Scientist: The target is a transcriptional regulator with an XRE-family HTH domain, from Methylobacteriaceae: MTPDDFKAWRLALGFSQQEAADRLGVSRGSVENYERGHRREDHRPVEIPLPIERSCQAVALEEADKRGDVKLLTGELKARVLRMSELLRERKVKA

The starting nanobody, numbered sequentially along its chain: QVQLQESGGGLVQPGGSLRLSCAASGTTFSDLYLGWYRQAPGKERELVASILSDGSKIYAESVEGRFTISRDNVKNTLYLQMNSLKPEDTAMYYCRDIDGDSWGQGTQVTVSS

A model of the two together, with the target as the first chain:
Amino acid sequence: MTPDDFKAWRLALGFSQQEAADRLGVSRGSVENYERGHRREDHRPVEIPLPIERSCQAVALEEADKRGDVKLLTGELKARVLRMSELLRERKVKA
Amino acid sequence: QVQLQESGGGLVQPGGSLRLSCAASGTTFSDLYLGWYRQAPGKERELVASILSDGSKIYAESVEGRFTISRDNVKNTLYLQMNSLKPEDTAMYYCRDIDGDSWGQGTQVTVSS
């Protein structure tokens, strides 16, 4: 997940940096660093941890469900949801 | 700190139209990432539409094709044109500087027969 991907996720959901921080269980400063790609003070690189990437996907799924807005599902998350939906329908039909 | 003030709300019948305005002051308007949000009674505040920094527009599924967001950098004003209004659109509408996390006071839109 790149800084641009993270920012796109946040903006698509209509979140402020503080709201994104609250939903991800991190500080606002962490969100700022993820979107910048480095620390402001010393310019050390910041990578988005895999657990944070997974949390972004989970939050997108929760919001898509709550809002009834499937456009919030993108990329690999959308493909997975579509496949799992079909698998669940197939199991129901055969049962 | 940006200051935002909404106007243009009111009472309208189903199928009617309204145009909301949001005047911005206190900073450079063209640099802002702006959006419209709404909150119906007993519900959480939700995104309605936004304009990204690259000029692209995002709409909630429930308003796509009916609402149009736009901005006027000369007047420092954000607009929401609302057409084909439904009772479900009844809410307090807020404009927001999304990255600055600043909200206007809101303008009420009521769609009722």

Colleague: Every structure and binding effect we discuss is a computational prediction, not a measurement.

Scientist: The nanobody's CDR3 residues Arg96 and Asp99 form salt bridges with target Glu19 and Arg10, respectively. What do Arg96→Lys and Asp99→Ser do?

Colleague: They are predicted to weaken binding, and the variant has no reliable placement. Serine lacks the charge to pair with Arg10, and lysine offers fewer hydrogen-bonding options than arginine. Either could matter.

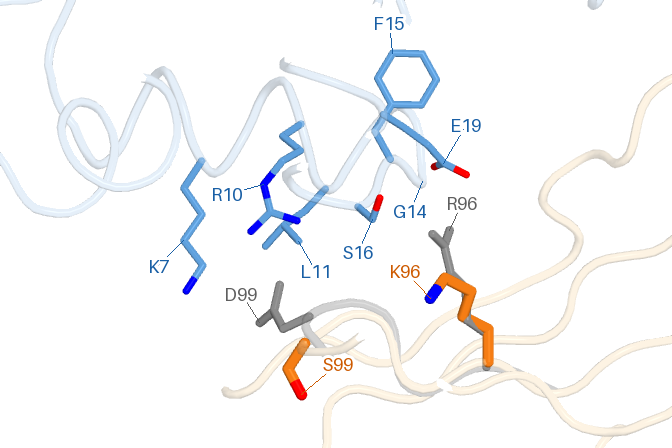
Arg96→Lys and Asp99→Ser overlaid on the parent's pose near target Arg10 and Glu19, with old side chains gray, new ones orange and target residues blue. Here and below, any dashes link polar atoms that lie close in one sampled model; only those that persist from model to model count as bonds in the text.

Scientist: What about Asp54→Ser in CDR2, where the aspartate makes no lasting target contact?

Colleague: It underperforms in silico and leaves the binding geometry uncertain. The contacts don't explain why.

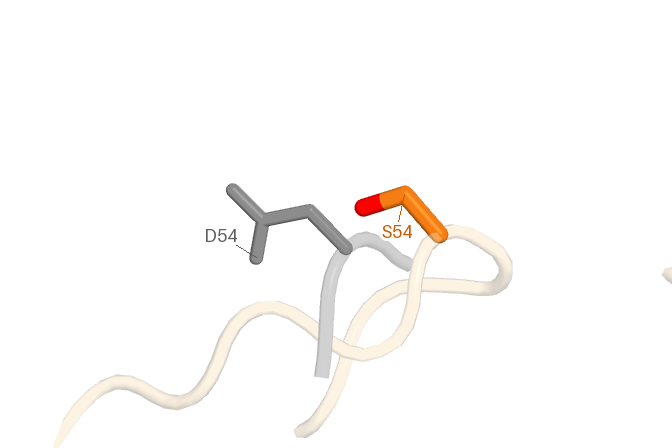
Asp54→Ser, with no target residue close enough to draw.

Scientist: Phe29 in CDR1 also has no consistent contact. How does Phe29→Leu fare?

Colleague: The modelled interaction gets stronger, so this becomes the parent. Leucine doesn't engage the target either; any benefit is presumably indirect, perhaps through loop shape.

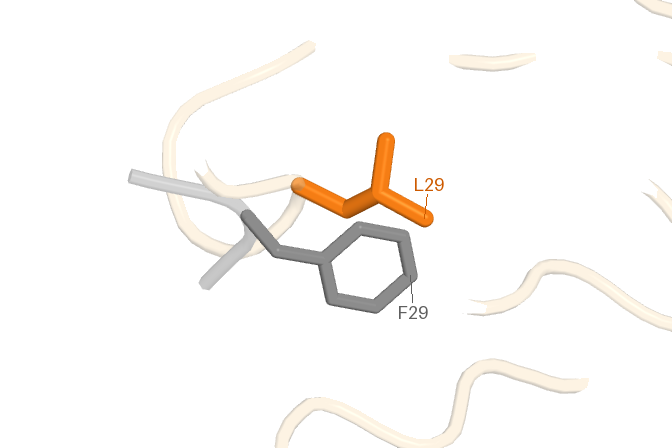
Phe29→Leu, with no target residue within drawing range.

Scientist: Take Tyr59→Asp in CDR2 with Ile98→Lys in CDR3. Tyr59's backbone hydrogen-bonds to target Lys71, and Ile98 rests against target Ser16.

Colleague: The pair is predicted to weaken binding sharply, with no dependable pose. Both replacements add charge, and lysine might sit poorly near target Arg10, but their effects can't be separated.

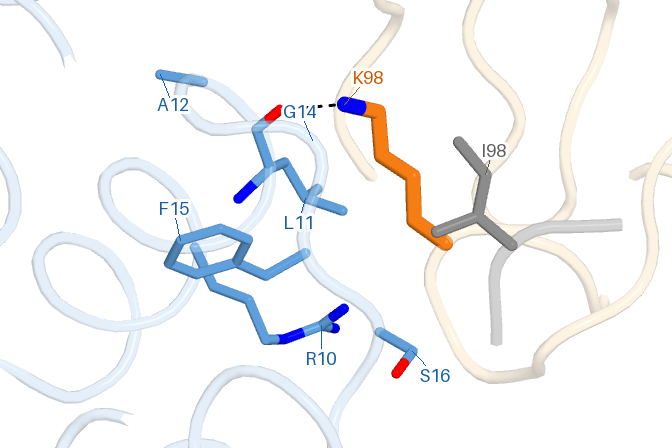
Ile98→Lys near target Arg10, Leu11 and Ser16.

Scientist: And Tyr33→Phe with Ile58→Gln? In CDR1, Tyr33 lies against target Leu11 and hydrogen-bonds to its backbone. In CDR2, Ile58 just grazes target Leu11 and Ala12.

Colleague: This variant outperforms in silico and becomes the parent. Phe33 contacts Leu11 and Gly14, while Gln58 now supplies the hydrogen bond to Leu11's backbone. Binder Glu61 also trades a bond to target Val70's backbone for a salt bridge with target Lys71. Glutamine's amide may compensate for the lost hydroxyl, though neither replacement is seen alone.

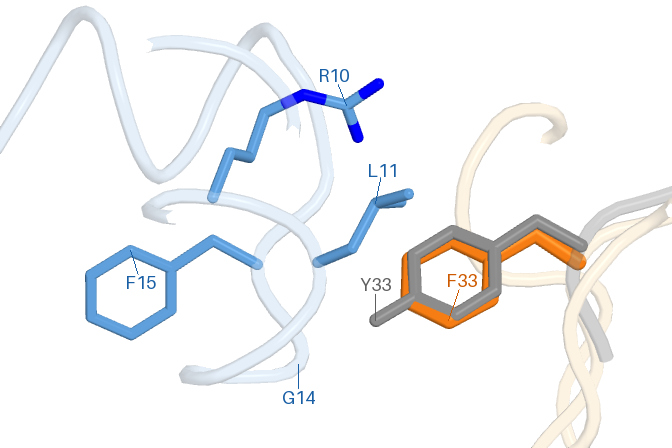
Tyr33→Phe beside target Leu11 and Gly14.

Scientist: Suppose we combine Phe33→Ile with Asp101→Ser. Phe33 covers target Leu11 and Gly14, and Asp101 in CDR3 sits near the similarly charged target Glu19.

Colleague: The modelled interaction gets much weaker, and no convincing arrangement emerges. Removing a possible repulsion isn't enough here. Branched isoleucine may fit badly, or the aspartate may have another role.

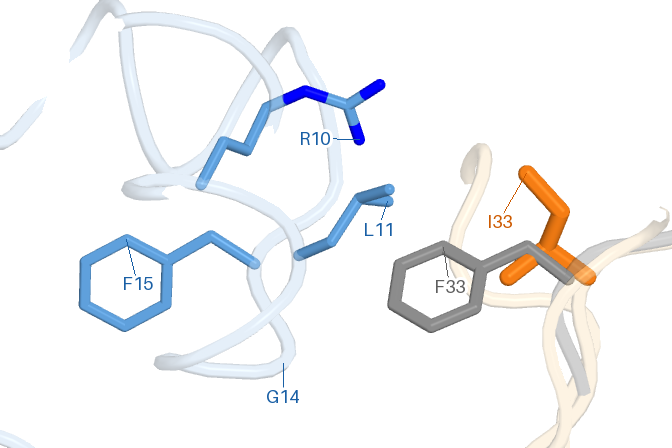
Phe33→Ile overlaid on the parent's pose near target Leu11 and Gly14.

Scientist: What about Phe33→Asn at that same contact, plus Leu32→Asn? Leu32 has no stable target partner.

Colleague: Together they are predicted to strengthen binding, and both carry forward. Asn32 stays off the interface, while Asn33 still touches Leu11. Framework residues Tyr37 and Leu47 gain packing against target Gly14, Gln58's backbone partner shifts from target Leu11 to Ala12, and Ile98 loses target Ser16. I infer that the surfaces settle differently, with no need for a ring at 33.

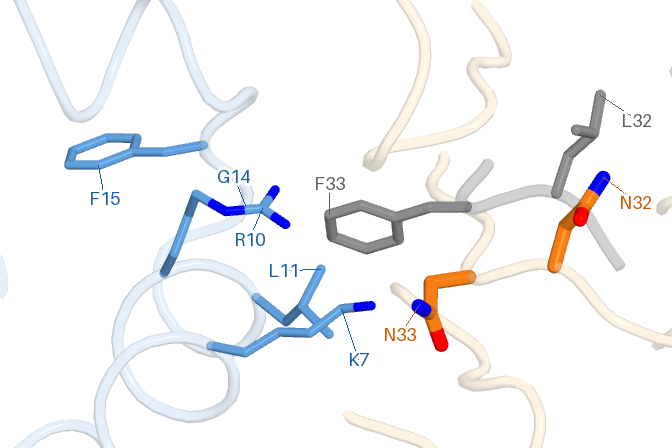
Leu32→Asn and Phe33→Asn near target Arg10, Leu11 and Gly14.

Scientist: Asp31 in CDR1 makes no persistent target contact. What happens with Asp31→Leu?

Colleague: It underperforms in silico. Leucine finds no partner either, so the interface offers no explanation.

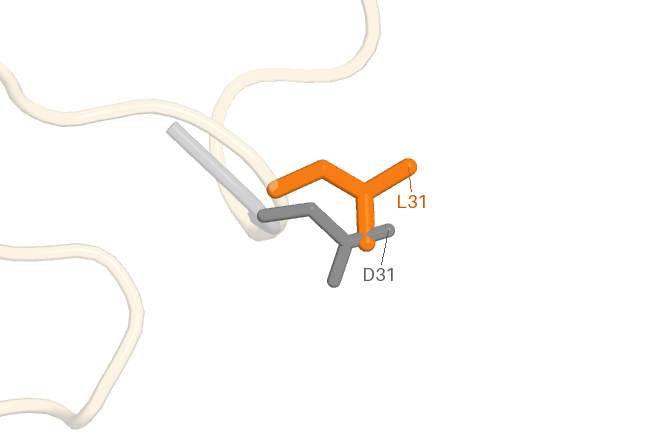
Asp31→Leu, with no target residue near enough to show.

Scientist: Consider Leu52→Glu and Tyr59→His in CDR2. Leu52 presses against target Leu11, and Tyr59 has its backbone bond to target Lys71.

Colleague: The modelled interaction gets weaker, although both contacts survive. Elsewhere, binder Asp101 gains contact with target Ser16 but loses a salt bridge the parent makes to target Arg28. That loss could contribute, as could placing a carboxylate against a hydrophobic leucine.

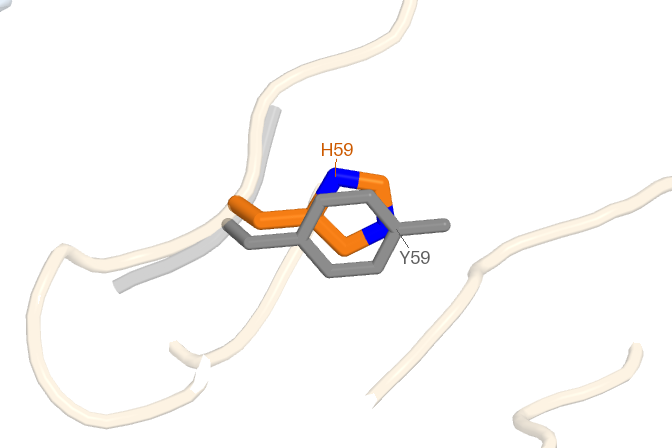
Tyr59→His, with no target residue in drawing range.

Scientist: How about Arg96→Lys with Asp101→Lys? Arg96 pairs with target Glu19 and hydrogen-bonds to target Gly14's backbone, while Asp101 pairs with target Arg28.

Colleague: That variant underperforms badly in silico and cannot be placed with confidence. Lysine at 96 may not reach both partners as arginine does, and reversing the charge at 101 could turn attraction to Arg28 into repulsion.

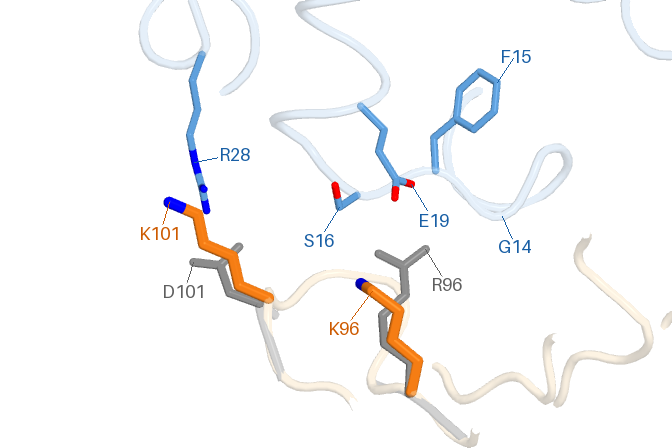
Arg96→Lys and Asp101→Lys overlaid on the parent's pose near target Gly14, Glu19 and Arg28.

Scientist: What do Asn33→Phe and Ile98→Leu give? Both current residues touch target Leu11, and Ile98 also meets target Gly14.

Colleague: They are predicted to weaken binding greatly, leaving the pose unresolved. An earlier parent accommodated Phe33, which casts suspicion on Leu98's different branching. Residue 32 has changed since then, however, so the ring may no longer fit.

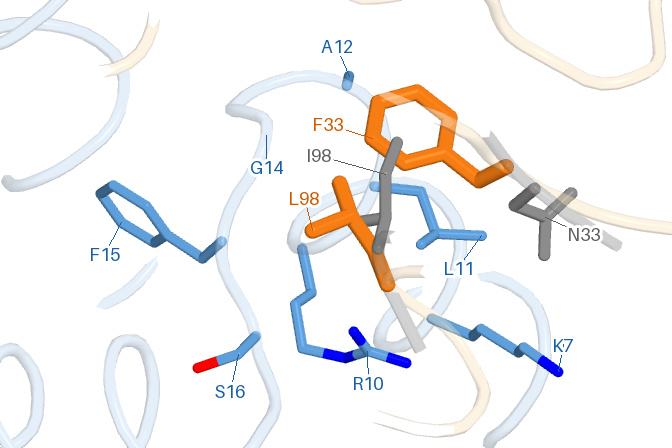
Asn33→Phe and Ile98→Leu around target Leu11 and Gly14.

Scientist: And Leu34→Thr in CDR1 with Gly100→Lys in CDR3? Leu34 has no regular target contact, and Gly100 only brushes target Ser16.

Colleague: The modelled interaction gets stronger, making this the parent. Neither new side chain holds on to the target. Binder Gln58 leaves target Ala12 and bonds to Leu11's backbone again, Asp101 gains packing against target Ser16, and Tyr37 loses packing against target Gly14. The benefit may come from repositioned loops, with neither replacement creditable alone.

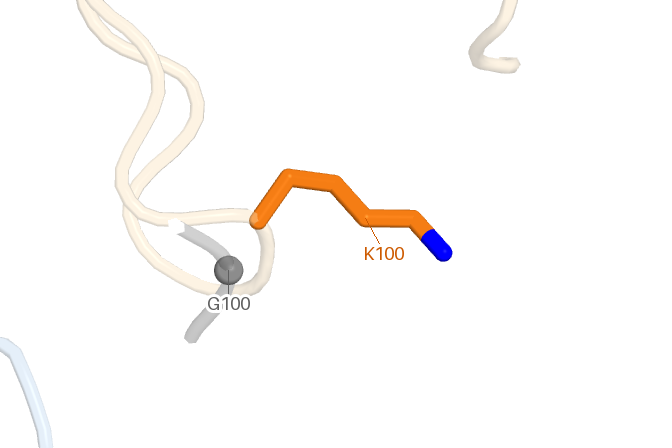
Gly100→Lys, with no target residue close enough to appear.

Scientist: Take Ile98→Arg with Asp101→Asn. Ile98 now skims target Arg10, Leu11, Phe15 and Ser16. Asp101 touches and hydrogen-bonds to Ser16, close to target Glu19.

Colleague: In silico it underperforms by a wide margin, without a trustworthy pose. Asparagine could in principle keep the hydrogen bond, so the trouble may be its missing charge, or a long, positive arginine crowding in near Arg10.

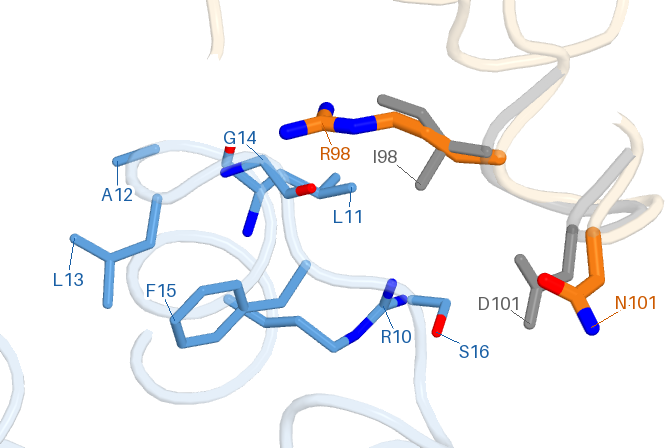
Ile98→Arg and Asp101→Asn overlaid on the parent's pose near target Arg10, Leu11 and Ser16.

Scientist: Binder Leu52 lies against target Leu11, and Gln58 bonds to that residue's backbone. What of Leu52→Met with Gln58→Gly?

Colleague: They are predicted to weaken binding. Methionine keeps the packing, but glycine has no side chain and loses the hydrogen bond. That is a plausible cause, though methionine may also fit less well.

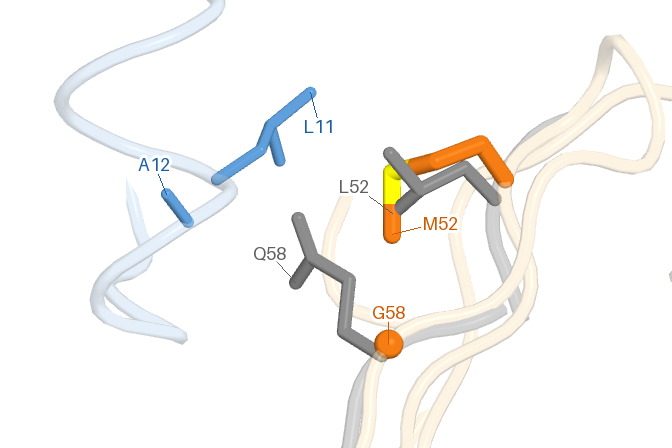
Leu52→Met and Gln58→Gly beside target Leu11 and Ala12.

Scientist: And Leu52→Glu with Gln58→Ile, at those same Leu11 contacts?

Colleague: The modelled interaction gets far weaker, and the placement becomes unreliable. Glutamate brings charge to a hydrophobic contact, and isoleucine's side chain cannot hydrogen-bond. Each has appeared in a design with a defined pose, so the combination may be the problem, especially without Tyr33 to bond to Leu11.

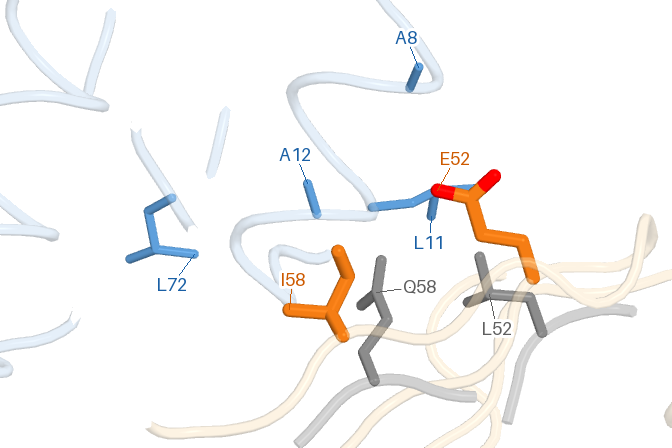
Leu52→Glu and Gln58→Ile near target Ala8, Leu11, Ala12 and Leu72.

Scientist: What does Ile98→Tyr do alone, given isoleucine's light contacts with target Arg10, Leu11, Phe15 and Ser16?

Colleague: It is predicted to weaken binding severely, and no clear pose remains. This time position 98 is isolated, showing that a light contact can still matter. Together with the lysine, leucine and arginine variants, it suggests a space suited to isoleucine's compact, branched shape.

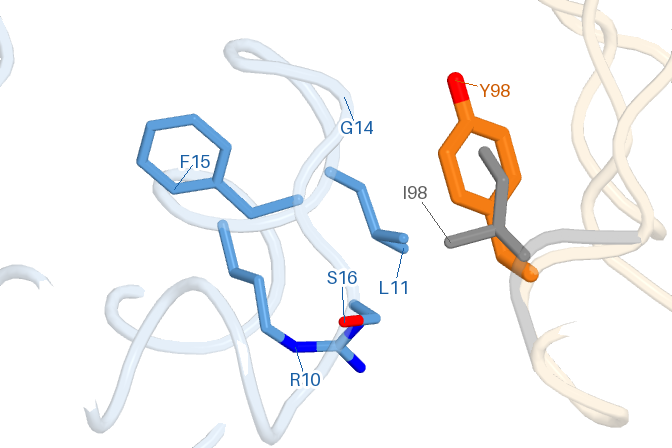
Ile98→Tyr overlaid on the parent's pose near target Arg10, Leu11, Phe15 and Ser16.

Scientist: How does Leu52→Ile fare alone, where leucine meets target Leu11?

Colleague: It underperforms in silico, although isoleucine still touches Leu11. The two are similarly hydrophobic, so I infer that shape matters as well.

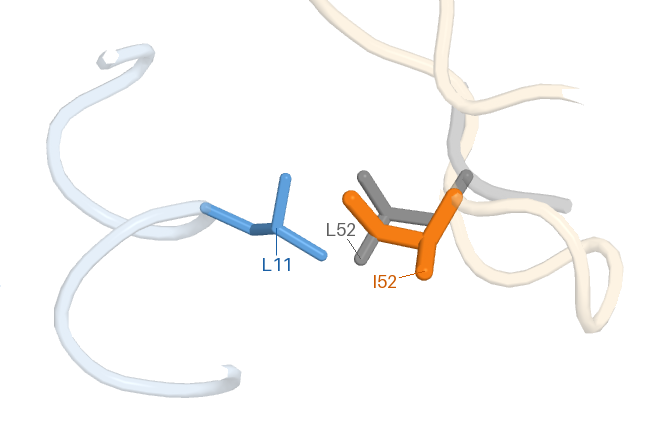
Leu52→Ile beside target Leu11.

Scientist: Which design comes out best overall?

Colleague: The parent carrying Phe29→Leu, Leu32→Asn, Tyr33→Asn, Leu34→Thr, Ile58→Gln and Gly100→Lys. It far outperforms the starting nanobody in silico, with a confidently predicted interface.

Its sequence is: QVQLQESGGGLVQPGGSLRLSCAASGTTLSDNNTGWYRQAPGKERELVASILSDGSKQYAESVEGRFTISRDNVKNTLYLQMNSLKPEDTAMYYCRDIDKDSWGQGTQVTVSS

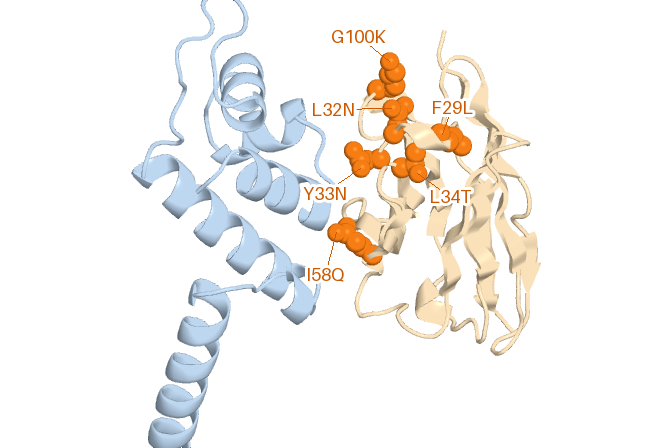
The final complex, with the target pale blue, the binder pale orange and side chains that differ from the start as orange spheres.

Scientist: So what does this target want from a binder?

Colleague: The predictions favor close packing around target Leu11 and Gly14, with hydrogen bonds to their backbones. Leu11 is met by binder Leu52, a small polar Asn33 and the amide of Gln58. Gly14 takes packing from Leu47 and hydrogen bonds from Tyr37 and Arg96.

Around that patch, they favor arginine at 96 for target Glu19 and aspartate at 101 for target Ser16, despite the nearby like charge, although both were only replaced in pairs. The framework's acidic Glu44 meets target Lys66, while Glu61 and Glu64 meet target Lys71; none of these three was varied. Binder Tyr59 and Glu61 add backbone bonds to target Lys71 and Asp69, respectively.

The predictions argue against bulk or charge in place of Ile98, against losing Gln58's amide, and against even a conservative replacement of Leu52. They also favor keeping binder Asp31 and Asp54, so a residue without target contacts should not be assumed free to change.